# Tuning a minibinder against a putative DNA glycosylase

The target was a putative 3-methyladenine DNA glycosylase from Lactobacillaceae.

Target sequence: MDMDFFKAKDTITVAKALLGTLLTYDHLGQQYAGYIVETEAYLGQIDAASHAFRGKRTVRNEALFAPSGAIYIYQMRGLYLLNVITAAKDTPEGVLIRGIEPVINLTQMIENRHGQKGINVTNGPGKLCQAMALHTLSYNGKRFGEVPLDIEVDHRAVPKTVLAASRIGVPNKGEWTEKALRFYVAHNPYVSKLPKKMMDFKTRGWQTDESTNF

Starting binder sequence: MTEEERALRRANKLLRKLVVFLYRHRENPEVGEIHDYLSDRNARTIRGLAEYLRRAAERFGVDVSPSDSAEELIMRFVAHARRVLEEAARRQ

The two are predicted to dock like this:
């Protein structure tokens, strides 16, 4: 990953800019890839929904305090959740990856998801990690691209429209429950909890590129 | 890292670019079939990757040279897919 990607961008800008970038993972002779289609911004010490709210710093959340471009994975209810660290060292801001559109190795992703097919393979933050066989905390604090887990910003698909909404799973956090800190590619079927009537299976919410250039 | 390992990394990066290109054009049935075939790969050596690409070239009728490296084989697929897409556009 080119770390210049983070320069001059706040966490909200990074959350939007990650949409259409390619998340990649090489594991046990398999290569996985998918376009990021849904993200959530977590604004650190001020954010009642953040693991680092009021500066809370533990062994489990230490990677939140790493420099921008660091990996932060945490486990919840047997699922793994992937975050990108976005701010300077000791400023614990990040972006949760909530959904990907599969591009490489969908067959193995389905197997890793115990036969779940279609949009249900990767339309959620725990689902996408399971699909990619991302089952480790050992990358925490290391940078994307220093390990087999990476984000390729030069293979970007371009969203027609980026929509903002409240974050999912943030009840009873006062004003933070309602803040529009979840961003997604409008009409992409791999956005979590998207109603079927809002899905566009033809374009998947991407701008068309009719060029045959490689 | 060995020279072979560096070659495999370069080839795998190029192959990923090819698979992304094929995915972008997957509405074309032939391009979509090539994408589906190439997106599920597990080669661990540069020789194994070249062998895999040669089997795919035979399956899809992609013109290749006996002396093609893995990277050259990937570029053969690029050229083939572009011809298929251009041909389909002319029929419209």

All structures and binding effects described here were predicted by computation, and none was measured.

## 1. Tyr23Trp

Tyr23, on binder helix 1, lay against target Tyr35, Glu101 and Val103 and hydrogen-bonded to Glu101, Arg204 and the Pro102 backbone. Tryptophan was predicted to impair binding, so tyrosine stayed. The larger ring reached target Trp206 but lost the Arg204 and Pro102 bonds, suggesting that the tyrosine hydroxyl mattered more than extra surface.

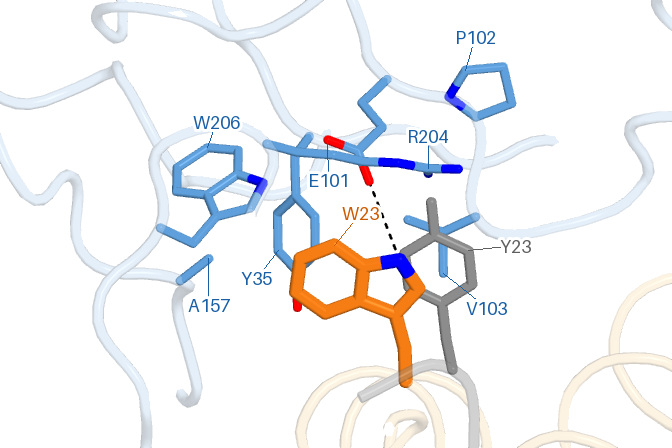
Tyr23Trp, with the old side chain gray, the new one orange, and target residues including Glu101 and Arg204 blue. Dashes in these pictures mark polar contacts in a single prediction; only those that persist from model to model count as bonds in the text.

## 2. Arg44Trp

Arg44, in a binder loop, only grazed target Leu28. With tryptophan, predicted binding was unchanged, and the parent sequence was kept. The ring rested on target Gly29, probably too peripheral a contact to matter.

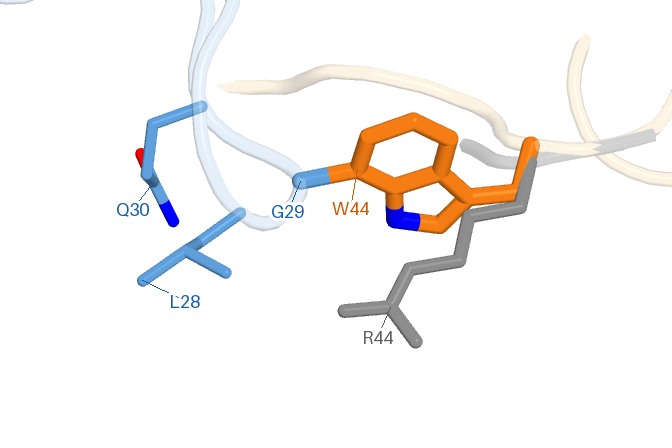
Arg44Trp beside target Leu28, Gly29 and Gln30.

## 3. Arg16Met/Arg24Met/Arg26Ile/Val78Met

Binder Arg16 formed salt bridges with target Asp26 and Glu152, as binder Arg24 did with Asp209. Binder Arg26 sat near target Arg204, and Val78, on helix 4, touched target Phe214.

The variant was predicted to be strongly deleterious and was discarded. Met16 and Met78 still made contact, but Ile26 made none that lasted, the salt bridges vanished, and binder Phe21 and His25 lost their hold on target residues 211–213. A loosened grip on this C-terminal tail may explain the drop, though no substitution was isolated.

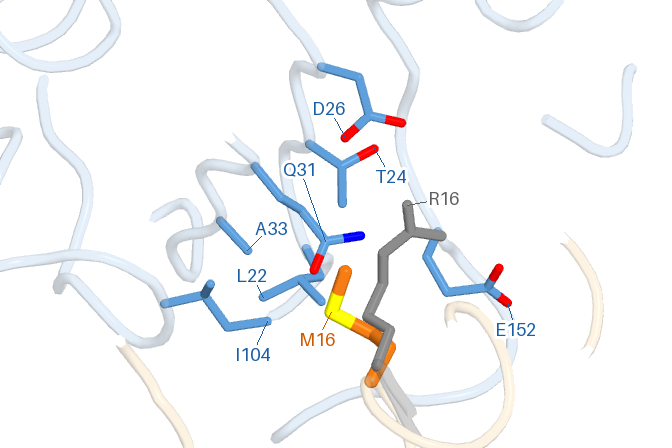
Arg16Met among target Leu22, Asp26, Ile104 and Glu152.

## 4. Asp40Gly

Binder loop residue Asp40 brushed target Asn105 and Thr107. Glycine was predicted to improve binding and entered the parent sequence. It made little contact itself, but binder Ser39 gained a hydrogen bond to the target Asn105 backbone, Asn42 met target Gln30, and Arg24 bonded to the target Ser211 backbone. Glycine's conformational freedom may have let the loop settle closer.

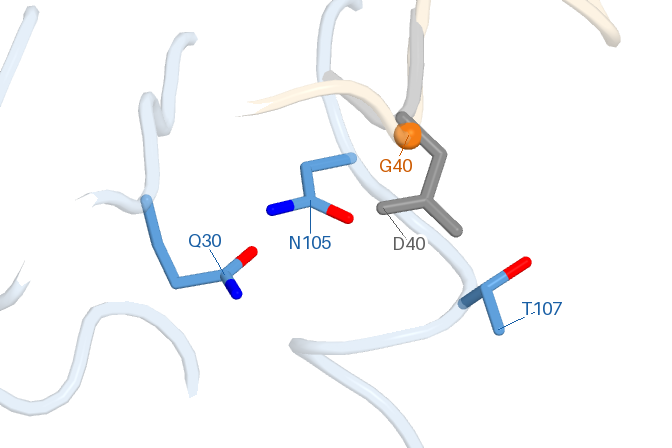
Asp40Gly near target Gln30, Asn105 and Thr107.

## 5. Lys17Arg/Val20Leu/Phe21Trp/Arg44Thr

On binder helix 1, Lys17 touched target His155 and Phe214, Val20 skimmed target Leu22 and Val103, and Phe21 lay along target residues 212–214. Binder Arg44 made only glancing contact.

Predicted binding was greatly reduced, and the parent sequence stood. Thr44 lay free, Leu20 made fuller contact, and Arg17 and Trp21 bonded to the tail's backbone. However, binder Arg16 lost target Asp26 and binder Arg24 lost target Ser211. Added bulk at positions 20 and 21 may have displaced the helix.

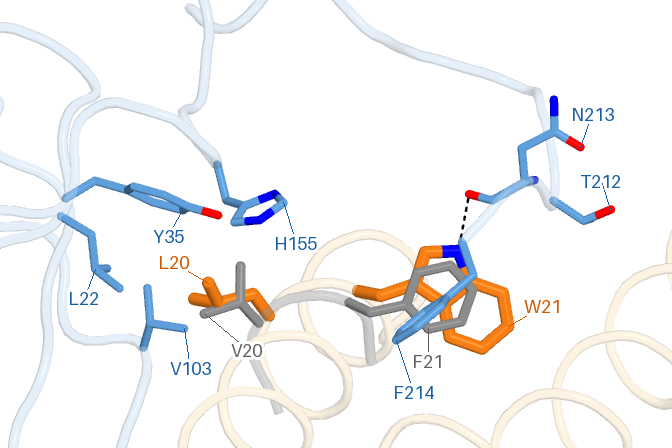
Phe21Trp and Val20Leu with target Leu22, Val103 and residues 212–214.

## 6. Lys17Thr/Arg24His

Binder Lys17 rested on target His155 and Phe214, while Arg24 held target Asp209 and the Ser211 backbone. The pair was predicted to be deleterious and was dropped. Thr17 kept its neighbors, but His24 turned to target Tyr35, and other tail contacts faded. Histidine, shorter and mostly uncharged, probably could not replace arginine's salt bridge.

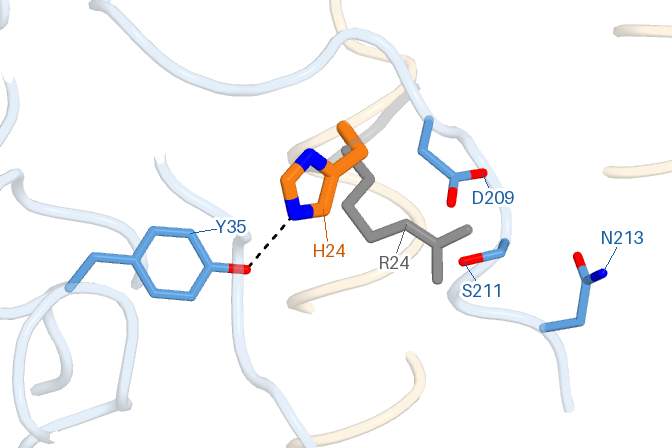
Arg24His with target Tyr35, Asp209, Ser211 and Asn213.

## 7. Glu27Asp

Glu27, in a binder loop, scarcely reached target Lys202. Shortening it was predicted to be neutral, and glutamate remained. Asp27 had no lasting partner, consistent with a marginal position, and small contact losses elsewhere carried no evident cost.

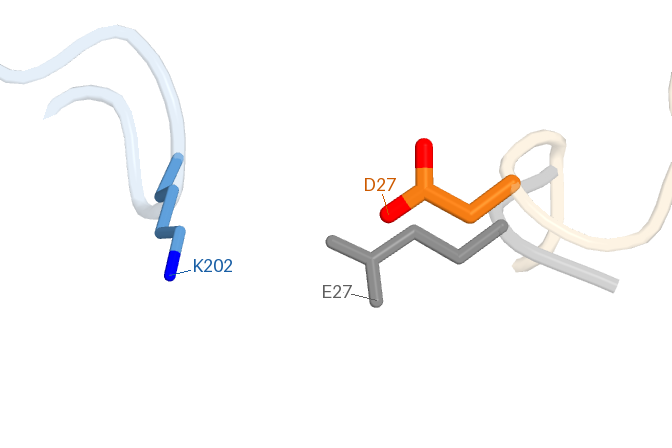
Glu27Asp near target Lys202.

## 8. Val19Leu/Ser39Asp

Val19, on binder helix 1, touched target Ile104, and loop residue Ser39 bonded to the target Asn105 backbone. Together the substitutions were predicted to be beneficial, and both were carried forward. Leu19 and Asp39 preserved those contacts, Asp39 also met Ile104, and binder Tyr23 settled back against target Glu101. Fuller burial of hydrophobic Ile104 was a plausible cause, through either substitution or both.

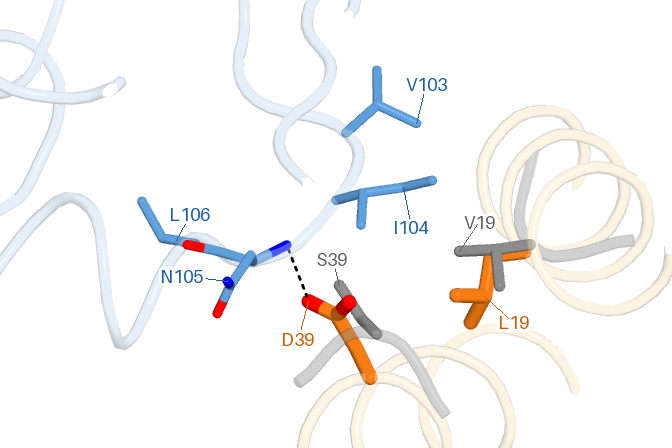
Ser39Asp and Val19Leu around target Ile104 and Asn105.

## 9. Lys17Arg/Arg82Leu

Binder Lys17 lay against target Phe214, and Arg82, on helix 4, bonded to the target Thr212 backbone. Predicted binding was unchanged, so neither substitution was kept. Arg17 added a bond to the Phe214 backbone, while Leu82 exchanged its hydrogen bond for nonpolar contact with Thr212. Gains and losses may have balanced.

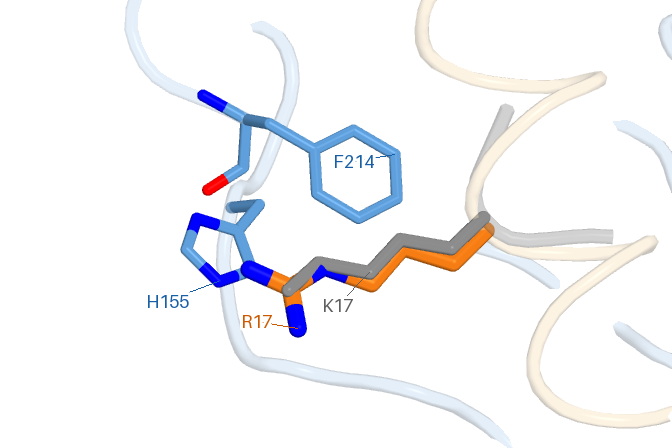
Lys17Arg beside target His155 and Phe214.

## 10. Ala7Glu/Lys17Arg/Met75Glu/Arg82Leu

Binder Ala7 had no stable partner, Lys17 and Met75 touched target Phe214, and Arg82 bonded to target Thr212. The combination was predicted to be neutral and was set aside. Arg17 and Leu82 stayed against the tail, neither glutamate engaged the target, and binder Leu85 left Thr212. Met75 seemed dispensable, perhaps because other side chains still covered Phe214.

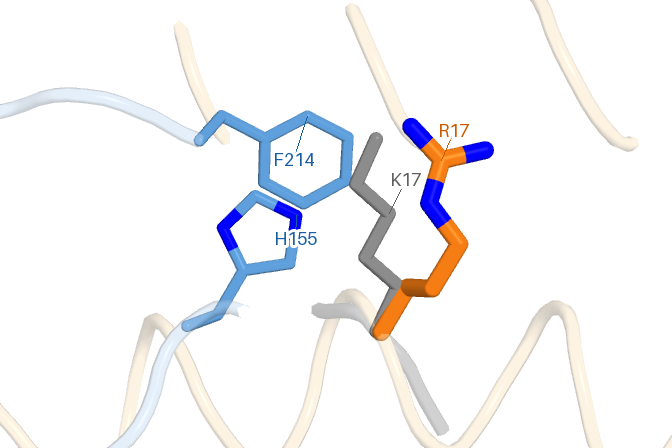
Lys17Arg in this variant, with target His155 and Phe214.

## 11. Lys17Asp/Arg26Lys/Val78Ala/Glu86Asn

Binder Lys17 and Val78 contacted target Phe214, Arg26 paired with target Glu101 near Arg204, and Glu86 grazed target Thr212. Predicted binding was essentially unchanged, and the parent sequence was retained.

Asp17 and Ala78 still touched Phe214, Asn86 remained marginal, and Lys26 lost the salt bridge. A new one between binder Glu27 and target Arg204 may have offset this, along with lost hydrogen bonds and Asp17's proximity to the target's acidic Glu152.

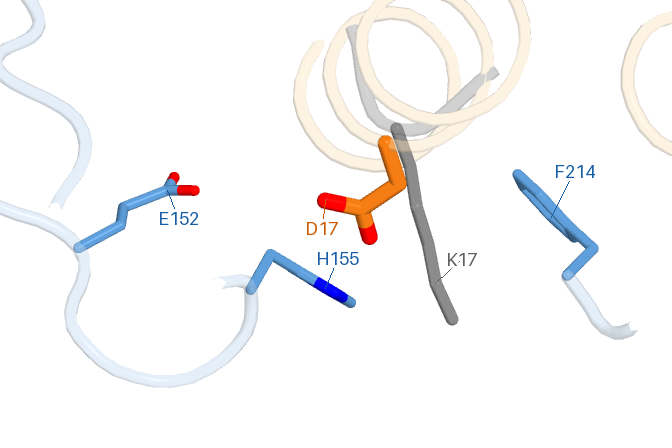
Lys17Asp with target Glu152, His155 and Phe214.

## 12. Asp39Ser/Arg41Pro/Asn42Ser/Ala79Glu

Binder Asp39 contacted target Ile104 and Asn105, whereas binder Arg41 and Asn42 in the same loop, and Ala79 on helix 4, had no lasting partners. Predicted binding was improved, and this variant became the parent sequence.

Ser39 kept the Asn105 bond, and Glu79 stayed free. The backbones of binder Gly40 and Pro41 now bonded to target Gln31, and that of Ser42 to target Gly29. Binder Lys13 gained a salt bridge to target Asp154, though others were lost. Proline may have shaped the loop for backbone pairing, but it was not tested alone.

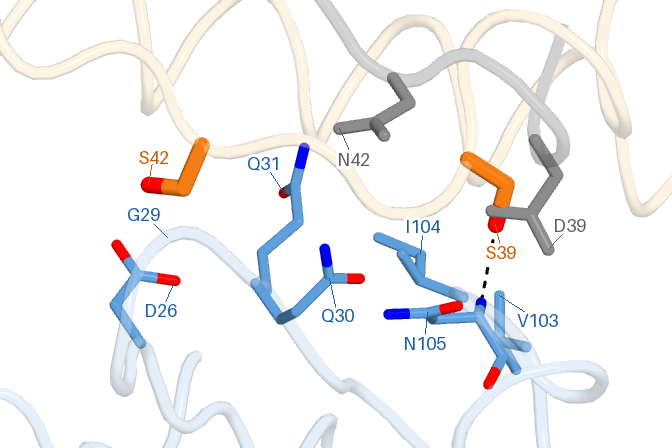
Asp39Ser and Asn42Ser with target Gly29, Gln30, Gln31 and Asn105.

## 13. His25Tyr

His25, at the end of binder helix 1, bonded to the target Ser211 backbone. Tyrosine was predicted to be neutral and was not adopted. It kept that bond and touched target Thr212, perhaps compensating for the bond lost between binder Arg24 and target Asn213.

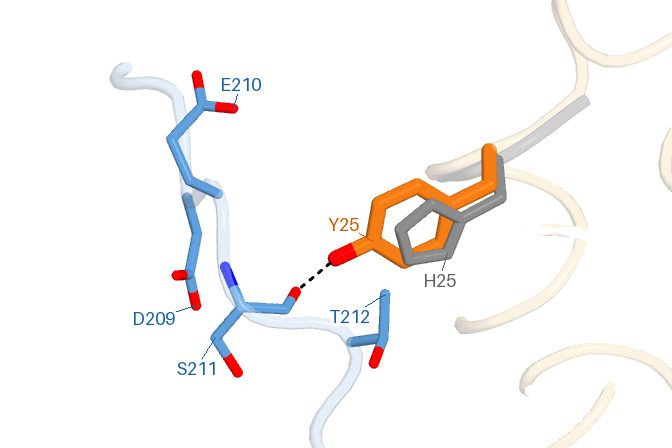
His25Tyr beside target Ser211 and Thr212.

## 14. Leu14His/Arg16Glu

Binder Leu14 touched target Phe214, while Arg16 lay across target Thr24 and Ile104 and paired with Glu152. Predicted binding was unchanged, leaving the parent sequence in place. His14 only brushed Phe214, and Glu16 met target Leu22 while sitting near like-charged Glu152. The contacts did not readily explain this tolerance, but the Arg16 salt bridge appeared inessential.

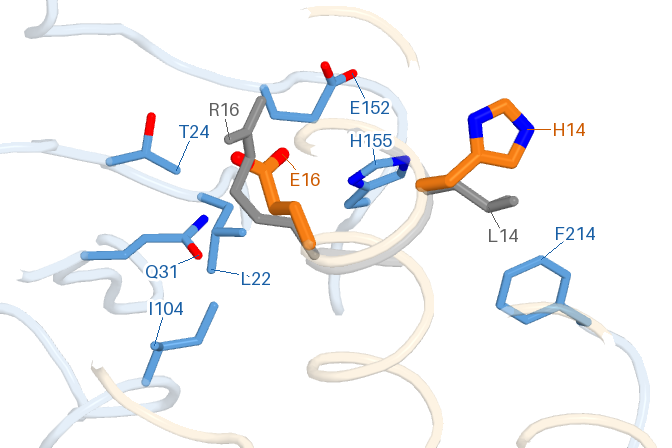
Arg16Glu and Leu14His with target Leu22, Glu152 and Phe214.

## 15. Lys13Tyr/Lys17Gly/Arg24Leu/His25Ser

On binder helix 1, Lys13 paired with target Asp154, Lys17 touched target His155 and Phe214, and Arg24 and His25 held the tail. The substitutions were predicted to impair binding severely and were rejected. The binder could not be placed reliably, so its new contacts were unknown. Lost salt bridges and a helix-weakening glycine were possible causes.

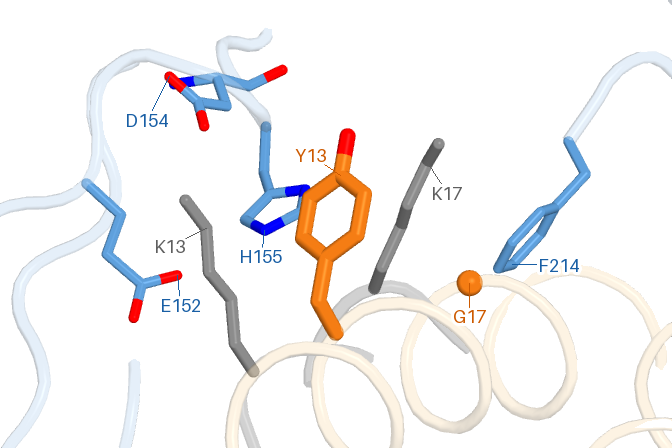
Lys13Tyr and Lys17Gly, overlaid on the parent's pose, with target Asp154, His155 and Phe214.

## The resulting design

Variant 12 was the best overall, with predicted binding greatly improved over the start. It carried Val19Leu/Asp40Gly/Arg41Pro/Asn42Ser/Ala79Glu, position 39 having returned to serine.

Final binder sequence: MTEEERALRRANKLLRKLLVFLYRHRENPEVGEIHDYLSGPSARTIRGLAEYLRRAAERFGVDVSPSDSAEELIMRFVEHARRVLEEAARRQ

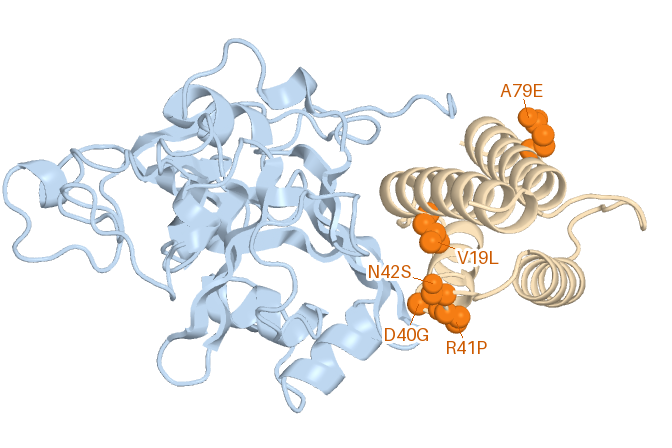
The final complex, with the target pale blue, the binder pale orange, and side chains that differ from the start as orange spheres.

## What this target wanted from a binder

The predictions favored a helix presenting tyrosine at position 23, hydrogen-bonded among target Glu101, Pro102 and Arg204, and arginine at 24, reaching target Asp209 and the tail's backbone. Every variant that replaced Arg24 had reduced predicted binding, although each carried other substitutions.

They also favored an aliphatic side chain at 19 against target Ile104, and a Gly-Pro-Ser loop at 40–42 offering its backbone to target Gly29 and Gln31. Of these, only the glycine was tested alone. Binder Phe21 lay along the tail, helping to cover target Phe214.

Binder positions 14, 16, 17, 27, 44, 75, 78 and 82 each tolerated some change. The predictions argued against tryptophan at 23, shorter uncharged residues at 24 and, less certainly, added bulk at 20 and 21 together. New contacts alone did not guarantee better predicted binding, particularly when established polar interactions were lost.